Substitutions in an antibody Fv against a Vibrio DUF6538 protein

The target is a DUF6538 domain-containing protein from Vibrio, possibly a single domain of it: MYLFKHPSSVYYTRVNFPSSLQKKGYPTEKRISLLTKERKLAIIRNLEMTAHLKGLFIDLLKDPDMDFYTCSTSIVVVN

The starting Fv has these variable domains: VH: QVQLQESGPGLVKPSETLSLTCTVSGGSISFSDAEWTWIRQSPGKGLEWIGHILGEGVTYYNPSLKSRLTISIDTSKTQFSLKLSSVTAADTAIYYCVRISSNTMDMIWGQGTMVTVSS VL: DIQMTQSPSSLSASVGDRVTITCQASQDIDDDLNWYQQKPGKAPKLLIYDATSLETGVPSRFSGSGSGTDFTFTISSLQPEDIATYFCQHTYGDTSAFGGGTKVEIK

In silico complex, binder last:
């Protein structure tokens, strides 16, 4: 997973699904917004998101009833 | 496929508020998978970016419009909207709503709606 | 506001020609510049982002260069399907603006 700057200058975490999850029907990749155009904040949020998603992938492999799209992100941006 | 359609009054009086709604339809709609954008074009002039809203509610506005501009999302109605207060003849344009995919960067444009500011 | 000056406004070239389009920003915008292709009656399509990065699926004959205030878009060998209007767009800071466009035609 790595930091990606969208052409709008909004930063995203680029999620690469492991092949074991791709065999269960998940895509090769997905981009999850870090909800900021500020690079320093995006780097911090990307580290937090990466750690969260690594834990989530472990849980998805263990539980066939769990769905990534219902529990995949928890970053909440306060304006 | 996802489709966008602008709606709102085609004629607005000077000093009033221009209010447009973009209705999003087709397929399974996720507001967090895109940047929801307003762009306008004056006859004989180029494209002008108005602003965008992220599905989580974060907004970015053109500085020349920011003091008069609100963009919002209503997920329950699958809509996002534009409000531009204190309009003048300079705000006469074709207004487009645009979905810019976070994943593919593909753009889906509405058909556009002409808004005229006149007495 | 940051203004984008795009030139030329139109051009004609032969198939196989090298085509060059320029955009100049009124202030330094780093590499926060995109290039779009728009065919008549179609939505714009992103070709190049961050001045030099080629979007997935875009042919390698398209390229971008520059940083700061002066930017160049190049088609190394013009093809018949490249007839379109091309736009630059800056995304510097919290705002954006488009260039006036360049209509590309085949002689």
């Amino acid at each position: 997973m790595y930091l990606f700057k969208h052409p709008s200058s909004v930063y995203y975490t680029r999620v690469n699904f492991p092949s074991s999850l791709q065999k269960k029907g998940y895509p090769t990749e997905k981009r999850i917004s870090l909800l900021t155009k500020e690079r320093k904040l995006a780097i911090i949020r990307n580290l937090e998101m990466t750690a969260h998603l690594k834990g989530l992938f472990i849980d998805l492999l263990k539980d066939p009833d769990m769905d990534f799209y219902t529990c995949s992100t928890s970053i909440v941006v306060v304006n | 496929q996802v489709q966008l359609q602008e709606s709102g009054p085609g004629l607005v009086k000077p000093s009033e508020t221009l209010s447009l709604t973009c209705t999003v339809s087709g397929g399974s709609i996720s507001f967090s998978d895109a940047e929801w954008t307003w762009i306008r074009q004056s006859p004989g002039k180029g494209l002008e970016w108005i602003g965008h809203i992220l599905g989580e509610g974060v907004t970015y506005y053109n500085p020349s419009l920011k003091s008069r501009l609100t963009i919002s999302i209503d997920t329950s109605k699958t809509q996002f909207s534009l409000k531009l207060s204190s309009v003048t003849a300079a705000d006469t344009a074709i207004y487009y709503c645009v979905r810019i995919s976070s994943n593919t960067m593909d753009m889906i444009w509405g058909q556009g709606t002409m808004v005229t500011v006149s007495s | 506001d940051i203004q984008m000056t795009q030139s030329p406004s139109s051009l004609s070239a032969s198939v196989g020609d090298r085509v060059t389009i320029t955009c100049q920003a009124s202030q330094d915008i780093d590499d926060d510049l995109n290039w779009y292709q728009q065919k008549p009656g179609k939505a714009p399509k992103l070709l190049i982002y961050d001045a030099t990065s080629l979007e997935t699926g875009v042919p390698s004959r398209f390229s971008g260069s520059g940083s700061g205030t002066d930017f160049t878009f190049t088609i190394s060998s013009l093809q018949p399907e490249d007839i379109a209007t091309y736009f630059c767009q800056h995304t510097y800071g919290d705002t954006s603006a488009f260039g006036g466009g360049t209509k590309v035609e085949i002689k």

The site consists mainly of target strands and loops: the stretch from Phe4 to Tyr12, and a second from Lys30 to Lys37. Numbering is sequential along each chain. Binder residues carry the prefix HC (heavy chain) or LC (light chain), and unprefixed residues belong to the target. All structures and binding changes described here come from computation, and none has been checked by measurement.

At the start, the target's Pro7 loop lies against HC Met105 and LC Leu46 and Tyr49, with hydrogen bonds from LC Asn34 and Thr91. HC Glu35 bonds to Ser8 and Tyr12, while CDR-H2 covers Leu35. Salt bridges join HC Asp33 to Lys30 and LC Asp32 to Lys5. Each variant is compared with the baseline, the best design up to that point.

With HC Val58Glu + Ser102Tyr + Asn103Leu, the modelled interface deteriorates. In the baseline, HC Val58 rests on Leu35, HC Ser102 hydrogen-bonds to Tyr12, and HC Asn103 bonds to Arg31. The variant cannot be placed reliably, so its contacts are unknown. A charge beside a leucine or added bulk in CDR-H3 could be responsible.

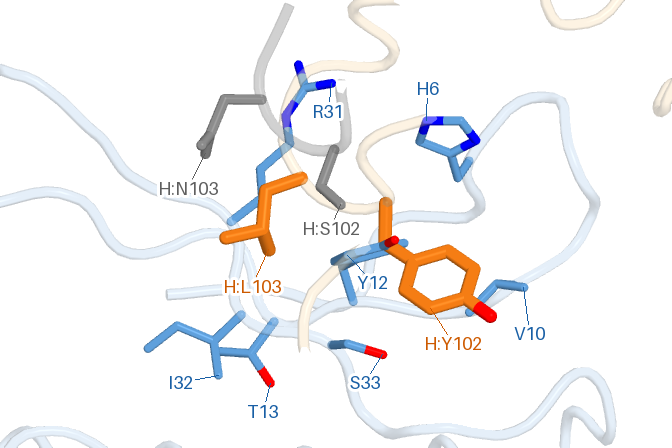
HC Ser102Tyr and Asn103Leu laid onto the baseline pose near Tyr12 and Arg31, with old side chains gray, new ones orange and target residues blue. In every panel, a dashed line is a polar contact in that particular model; only those that persist from model to model count as bonds in the text.

LC Asp94Asn is predicted to be beneficial and becomes the baseline. This CDR-L3 residue only grazes Lys37, whether as acid or amide. The contacts do not explain the gain, since removing a negative charge near a lysine is not an obvious advantage.

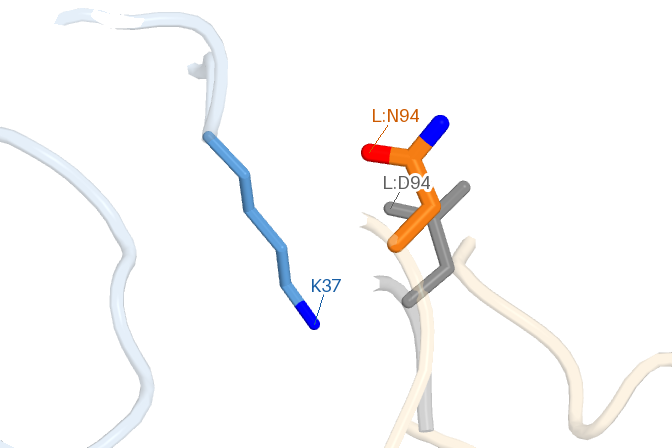
LC Asp94Asn beside Lys37.

For HC Glu56His + LC Asn34Arg, the modelled interface deteriorates sharply, and no dependable pose emerges. HC Glu56 had leaned on Leu35, and LC Asn34 had bonded to the Pro7 backbone. A long, charged arginine may fit poorly where a compact amide meets that loop, but the histidine could also contribute.

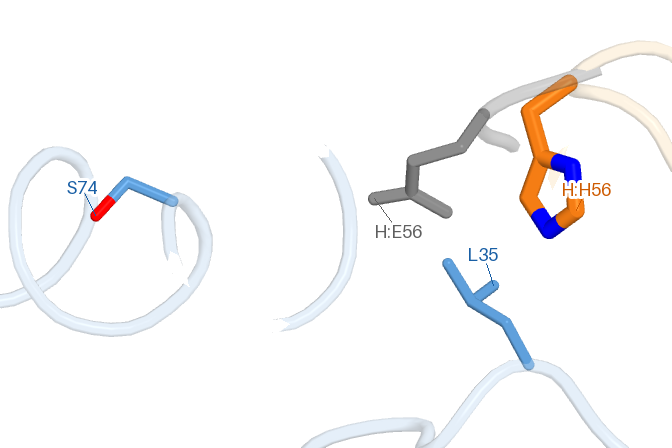
HC Glu56His near Leu35 and Ser74.

HC Asn103Arg + LC Tyr92Phe is predicted to be strongly deleterious, leaving the binding geometry uncertain. LC Tyr92 has no persistent target contact, whereas HC Asn103 bonds to Arg31. Repulsion between two arginines is plausible, though the lost tyrosine hydroxyl could matter within the antibody.

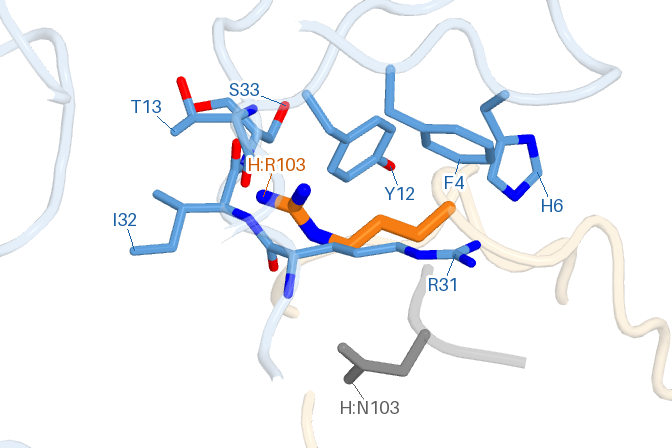
HC Asn103Arg laid onto the baseline pose near Tyr12, Arg31 and Ile32.

The modelled interface deteriorates markedly with HC Asn103Leu + Met105Phe, and the complex has no well-defined arrangement. Leucine cannot make the asparagine's side-chain bond to the Arg31 backbone, and a rigid ring may not follow Phe4 and Pro7 as the flexible methionine does. Their effects cannot be separated.

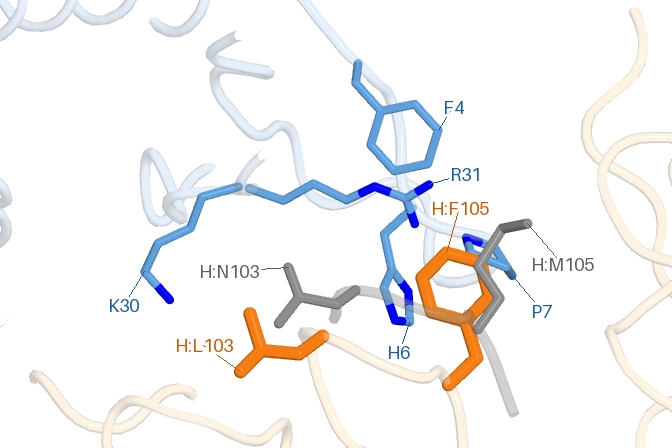
HC Met105Phe and Asn103Leu near Phe4, Pro7 and Arg31.

HC Glu35Asp + Ser102Leu + LC Thr95Ala is predicted to be highly deleterious, again without a trustworthy pose. LC Thr95 had only brushed Lys37, but both HC residues had bonded to Tyr12. The shorter aspartate may fall short of Ser8 and Tyr12, while leucine offers no hydroxyl, so this polar cluster is a reasonable suspect.

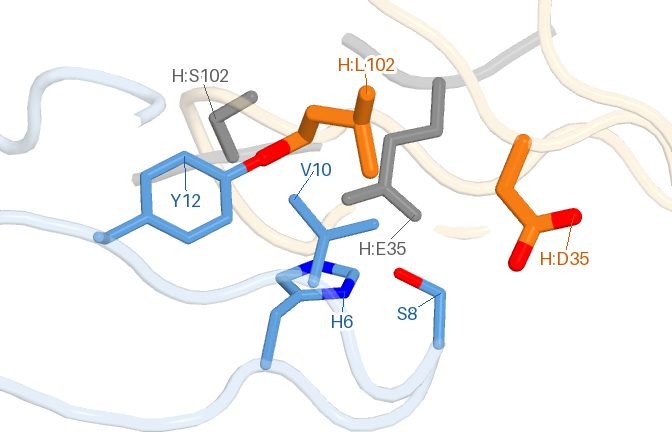
HC Ser102Leu and Glu35Asp around His6, Ser8, Val10 and Tyr12.

With HC Ala34Ser + Ile100Pro + Asn103Asp, the modelled interface improves, and all three are carried forward. HC Ser34 gains a light touch on Tyr12 and Leu35, HC Pro100 sits against His6 as the isoleucine did, and HC Asp103 retains only the main-chain bond to Arg31. The pose shifts, bringing HC Glu35 against Ser8, HC His52 against Lys37 and HC Leu54 against Thr36. The Lys30 salt bridge is lost, as are the contacts of HC Glu56 and Val58 with Leu35. Proline may help shape CDR-H3, but the gain belongs to the set.

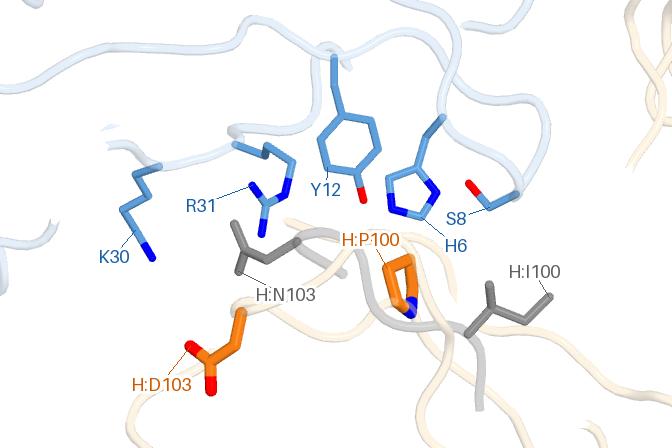
HC Ile100Pro and Asn103Asp near His6 and Arg31.

HC Pro100Glu is predicted to be neutral, so the proline stays. Glutamate makes only glancing contact with His6 and Ser8, and the pose moves again. The Lys30 salt bridge returns and HC Glu56 reaches Leu35 and Ser74, while HC Glu35 and Leu54 lose some packing. These exchanges may cancel, and proline is evidently not essential.

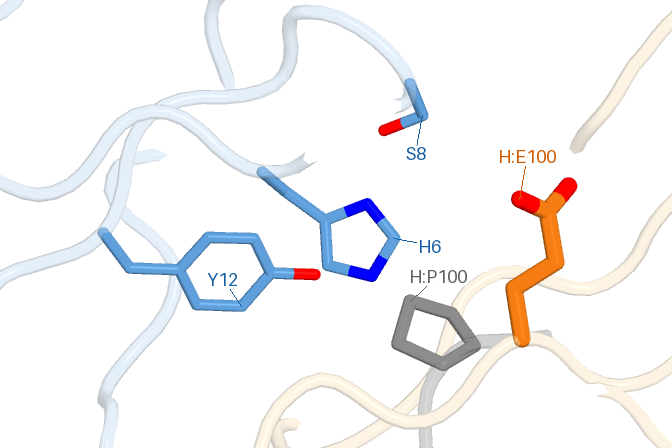
HC Pro100Glu near His6, Ser8 and Tyr12.

Reverting with HC Asp103Asn leaves the modelled interface about level, and aspartate is retained. The main-chain bond to Arg31 fades to a slight contact, and LC Asn34 loses its packing against Pro7. The negative charge is therefore unlikely to account for the earlier gain.

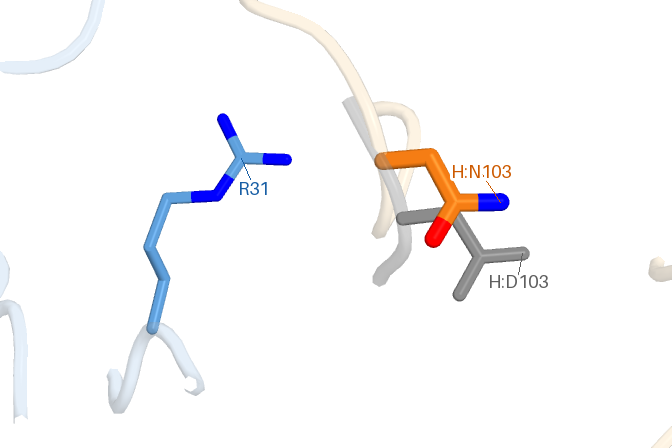
HC Asp103Asn beside Arg31.

For HC Pro100Tyr + Asp103Glu, the modelled interface deteriorates severely. Tyrosine reaches both His6 and Pro7, but glutamate loses hold of Arg31. In the shifted pose, HC Met105 leaves Pro7, HC Glu35 loses packing on Ser8 and HC Leu54 leaves Thr36, although the Lys30 salt bridge and HC Glu56 contacts return. The ring may crowd the Pro7 loop, but it is not tested alone.

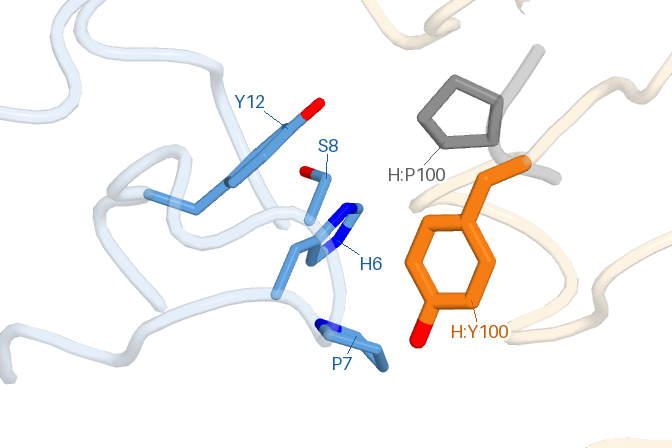
HC Pro100Tyr near His6, Pro7, Ser8 and Tyr12.

LC Asp32Glu is predicted to be neutral and is not adopted. Either acid lies along Lys5 and forms the salt bridge, probably because a flexible lysine can accommodate the extra methylene. Elsewhere, HC Asp33 gains contact with Ser74 and LC Asn34 loses packing on Pro7.

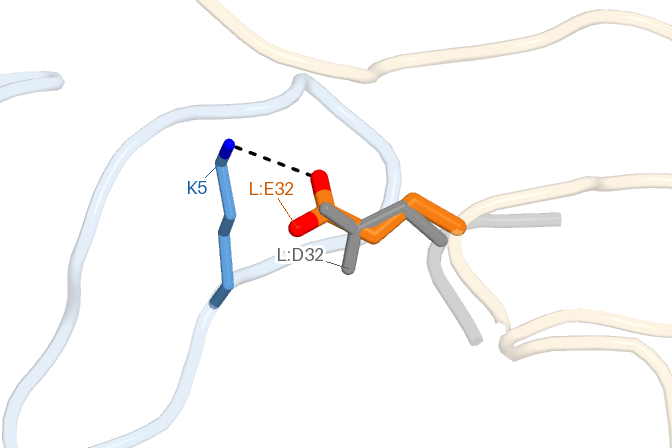
LC Asp32Glu beside Lys5.

HC Gly57Glu + LC Asp50Tyr is predicted to be beneficial, giving a new baseline. HC position 57 makes no lasting target contact before or after. In CDR-L2, however, an aspartate that scarcely reached Lys5 becomes a tyrosine that lies against Lys5 and Pro7 and bonds to the backbone of Lys5 and His6. HC Asp33 also regains Lys30, contacts Ile32 and pairs backbones with Ser33, while HC Glu35 and Met107 lose some packing. The tyrosine, offering both a ring and a hydroxyl, is the likelier contributor, though no variant isolates it.

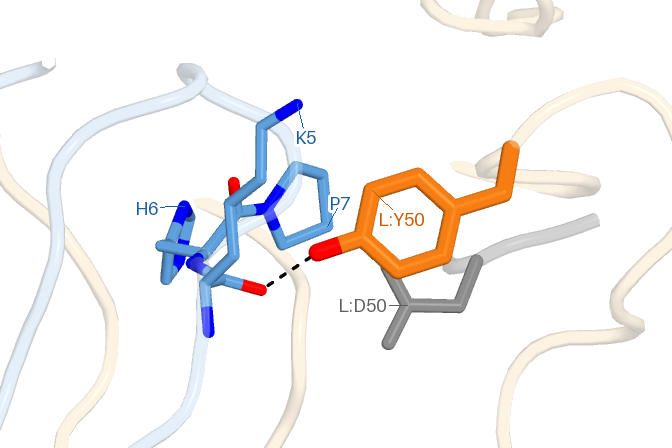
LC Asp50Tyr against Lys5, His6 and Pro7.

With HC Asp103Gln + Met105Ser, the modelled interface is essentially unchanged, and the baseline stands. HC position 103 now only skims Arg31 with either side chain. Serine gives up Phe4 but keeps the Pro7 contact and the main-chain bond to His6, suggesting that methionine's full length is dispensable here.

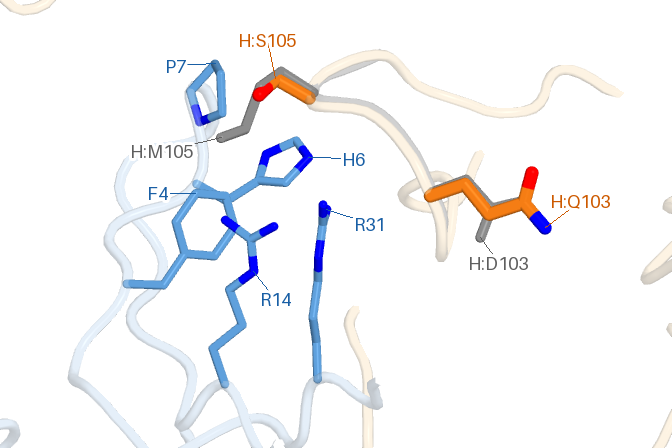
HC Met105Ser and Asp103Gln near Phe4, His6, Pro7 and Arg31.

LC Gly93Asp is predicted to be neutral and is set aside. The glycine's faint contact with Lys37 disappears, along with the main-chain bond from LC Asn94 to that lysine. The added acid finds no steady partner.

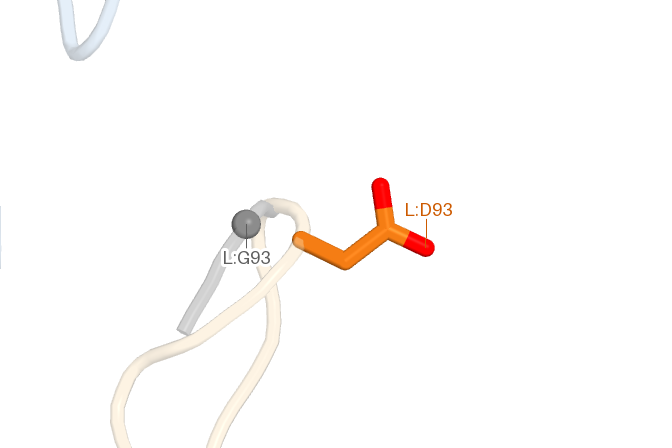
LC Gly93Asp, with no target residue close enough to show.

HC Ser102Val makes little difference to the modelled interface, and serine remains. In this baseline the serine bonds to Arg31 through its main chain, whereas valine only brushes Glu29 and Arg31. A small nonpolar residue thus appears tolerable in this pose.

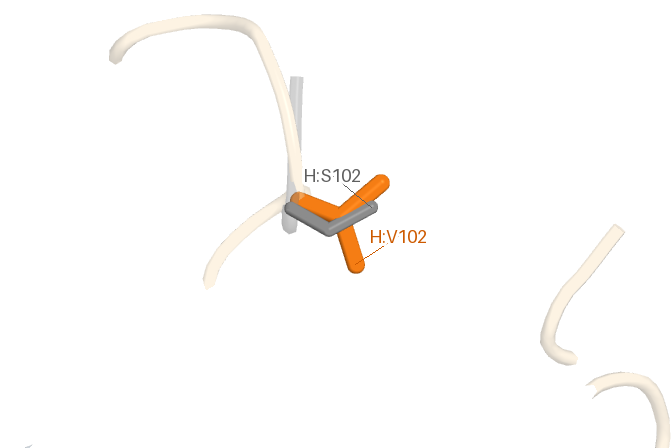
HC Ser102Val, with no target residue near enough to draw.

The best design overall carries HC Ala34Ser + Gly57Glu + Ile100Pro + Asn103Asp and LC Asp50Tyr + Asp94Asn. It is predicted to be far better than the start, with moderate confidence in the modelled interface.

Its sequences are: VH: QVQLQESGPGLVKPSETLSLTCTVSGGSISFSDSEWTWIRQSPGKGLEWIGHILGEEVTYYNPSLKSRLTISIDTSKTQFSLKLSSVTAADTAIYYCVRPSSDTMDMIWGQGTMVTVSS VL: DIQMTQSPSSLSASVGDRVTITCQASQDIDDDLNWYQQKPGKAPKLLIYYATSLETGVPSRFSGSGSGTDFTFTISSLQPEDIATYFCQHTYGNTSAFGGGTKVEIK

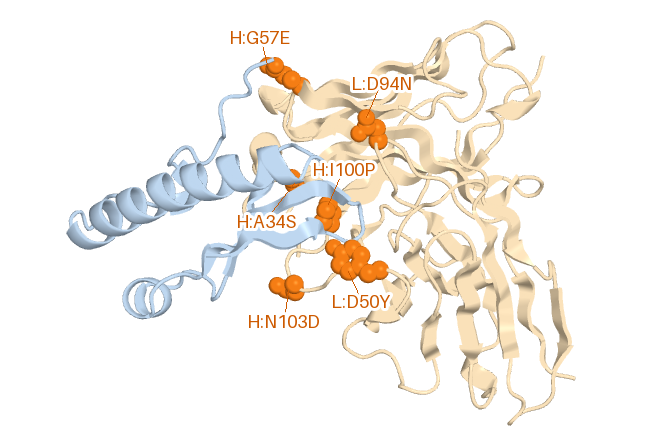
The final complex, with the target pale blue, the binder pale orange and side chains that differ from the start as orange spheres.

The predictions favor a binder that encloses the target's Lys5 to Ser9 stretch, with aromatics at LC 49 and 50 against Pro7 and compact hydrogen-bonding residues at LC 34 and 91. They retain glutamate at HC 35 for Ser8 and Tyr12, leucine at HC 54 for Val10 and Leu35, and acids at HC 33 and LC 32 for Lys30 and Lys5, with either length serving at LC 32. Near Lys37, they keep HC His52 and Tyr60 and prefer asparagine to aspartate at LC 94.

CDR-H3 holds His6 and Arg31 largely through its main chain and tolerates several side chains: proline or glutamate at HC 100, serine or valine at 102, aspartate, asparagine or glutamine at 103, and methionine or serine at 105. The predictions argue against introducing aromatics, leucine or arginine in this loop, arginine at LC 34, or a shorter acid at HC 35, although each of these warnings rests on variants with several substitutions.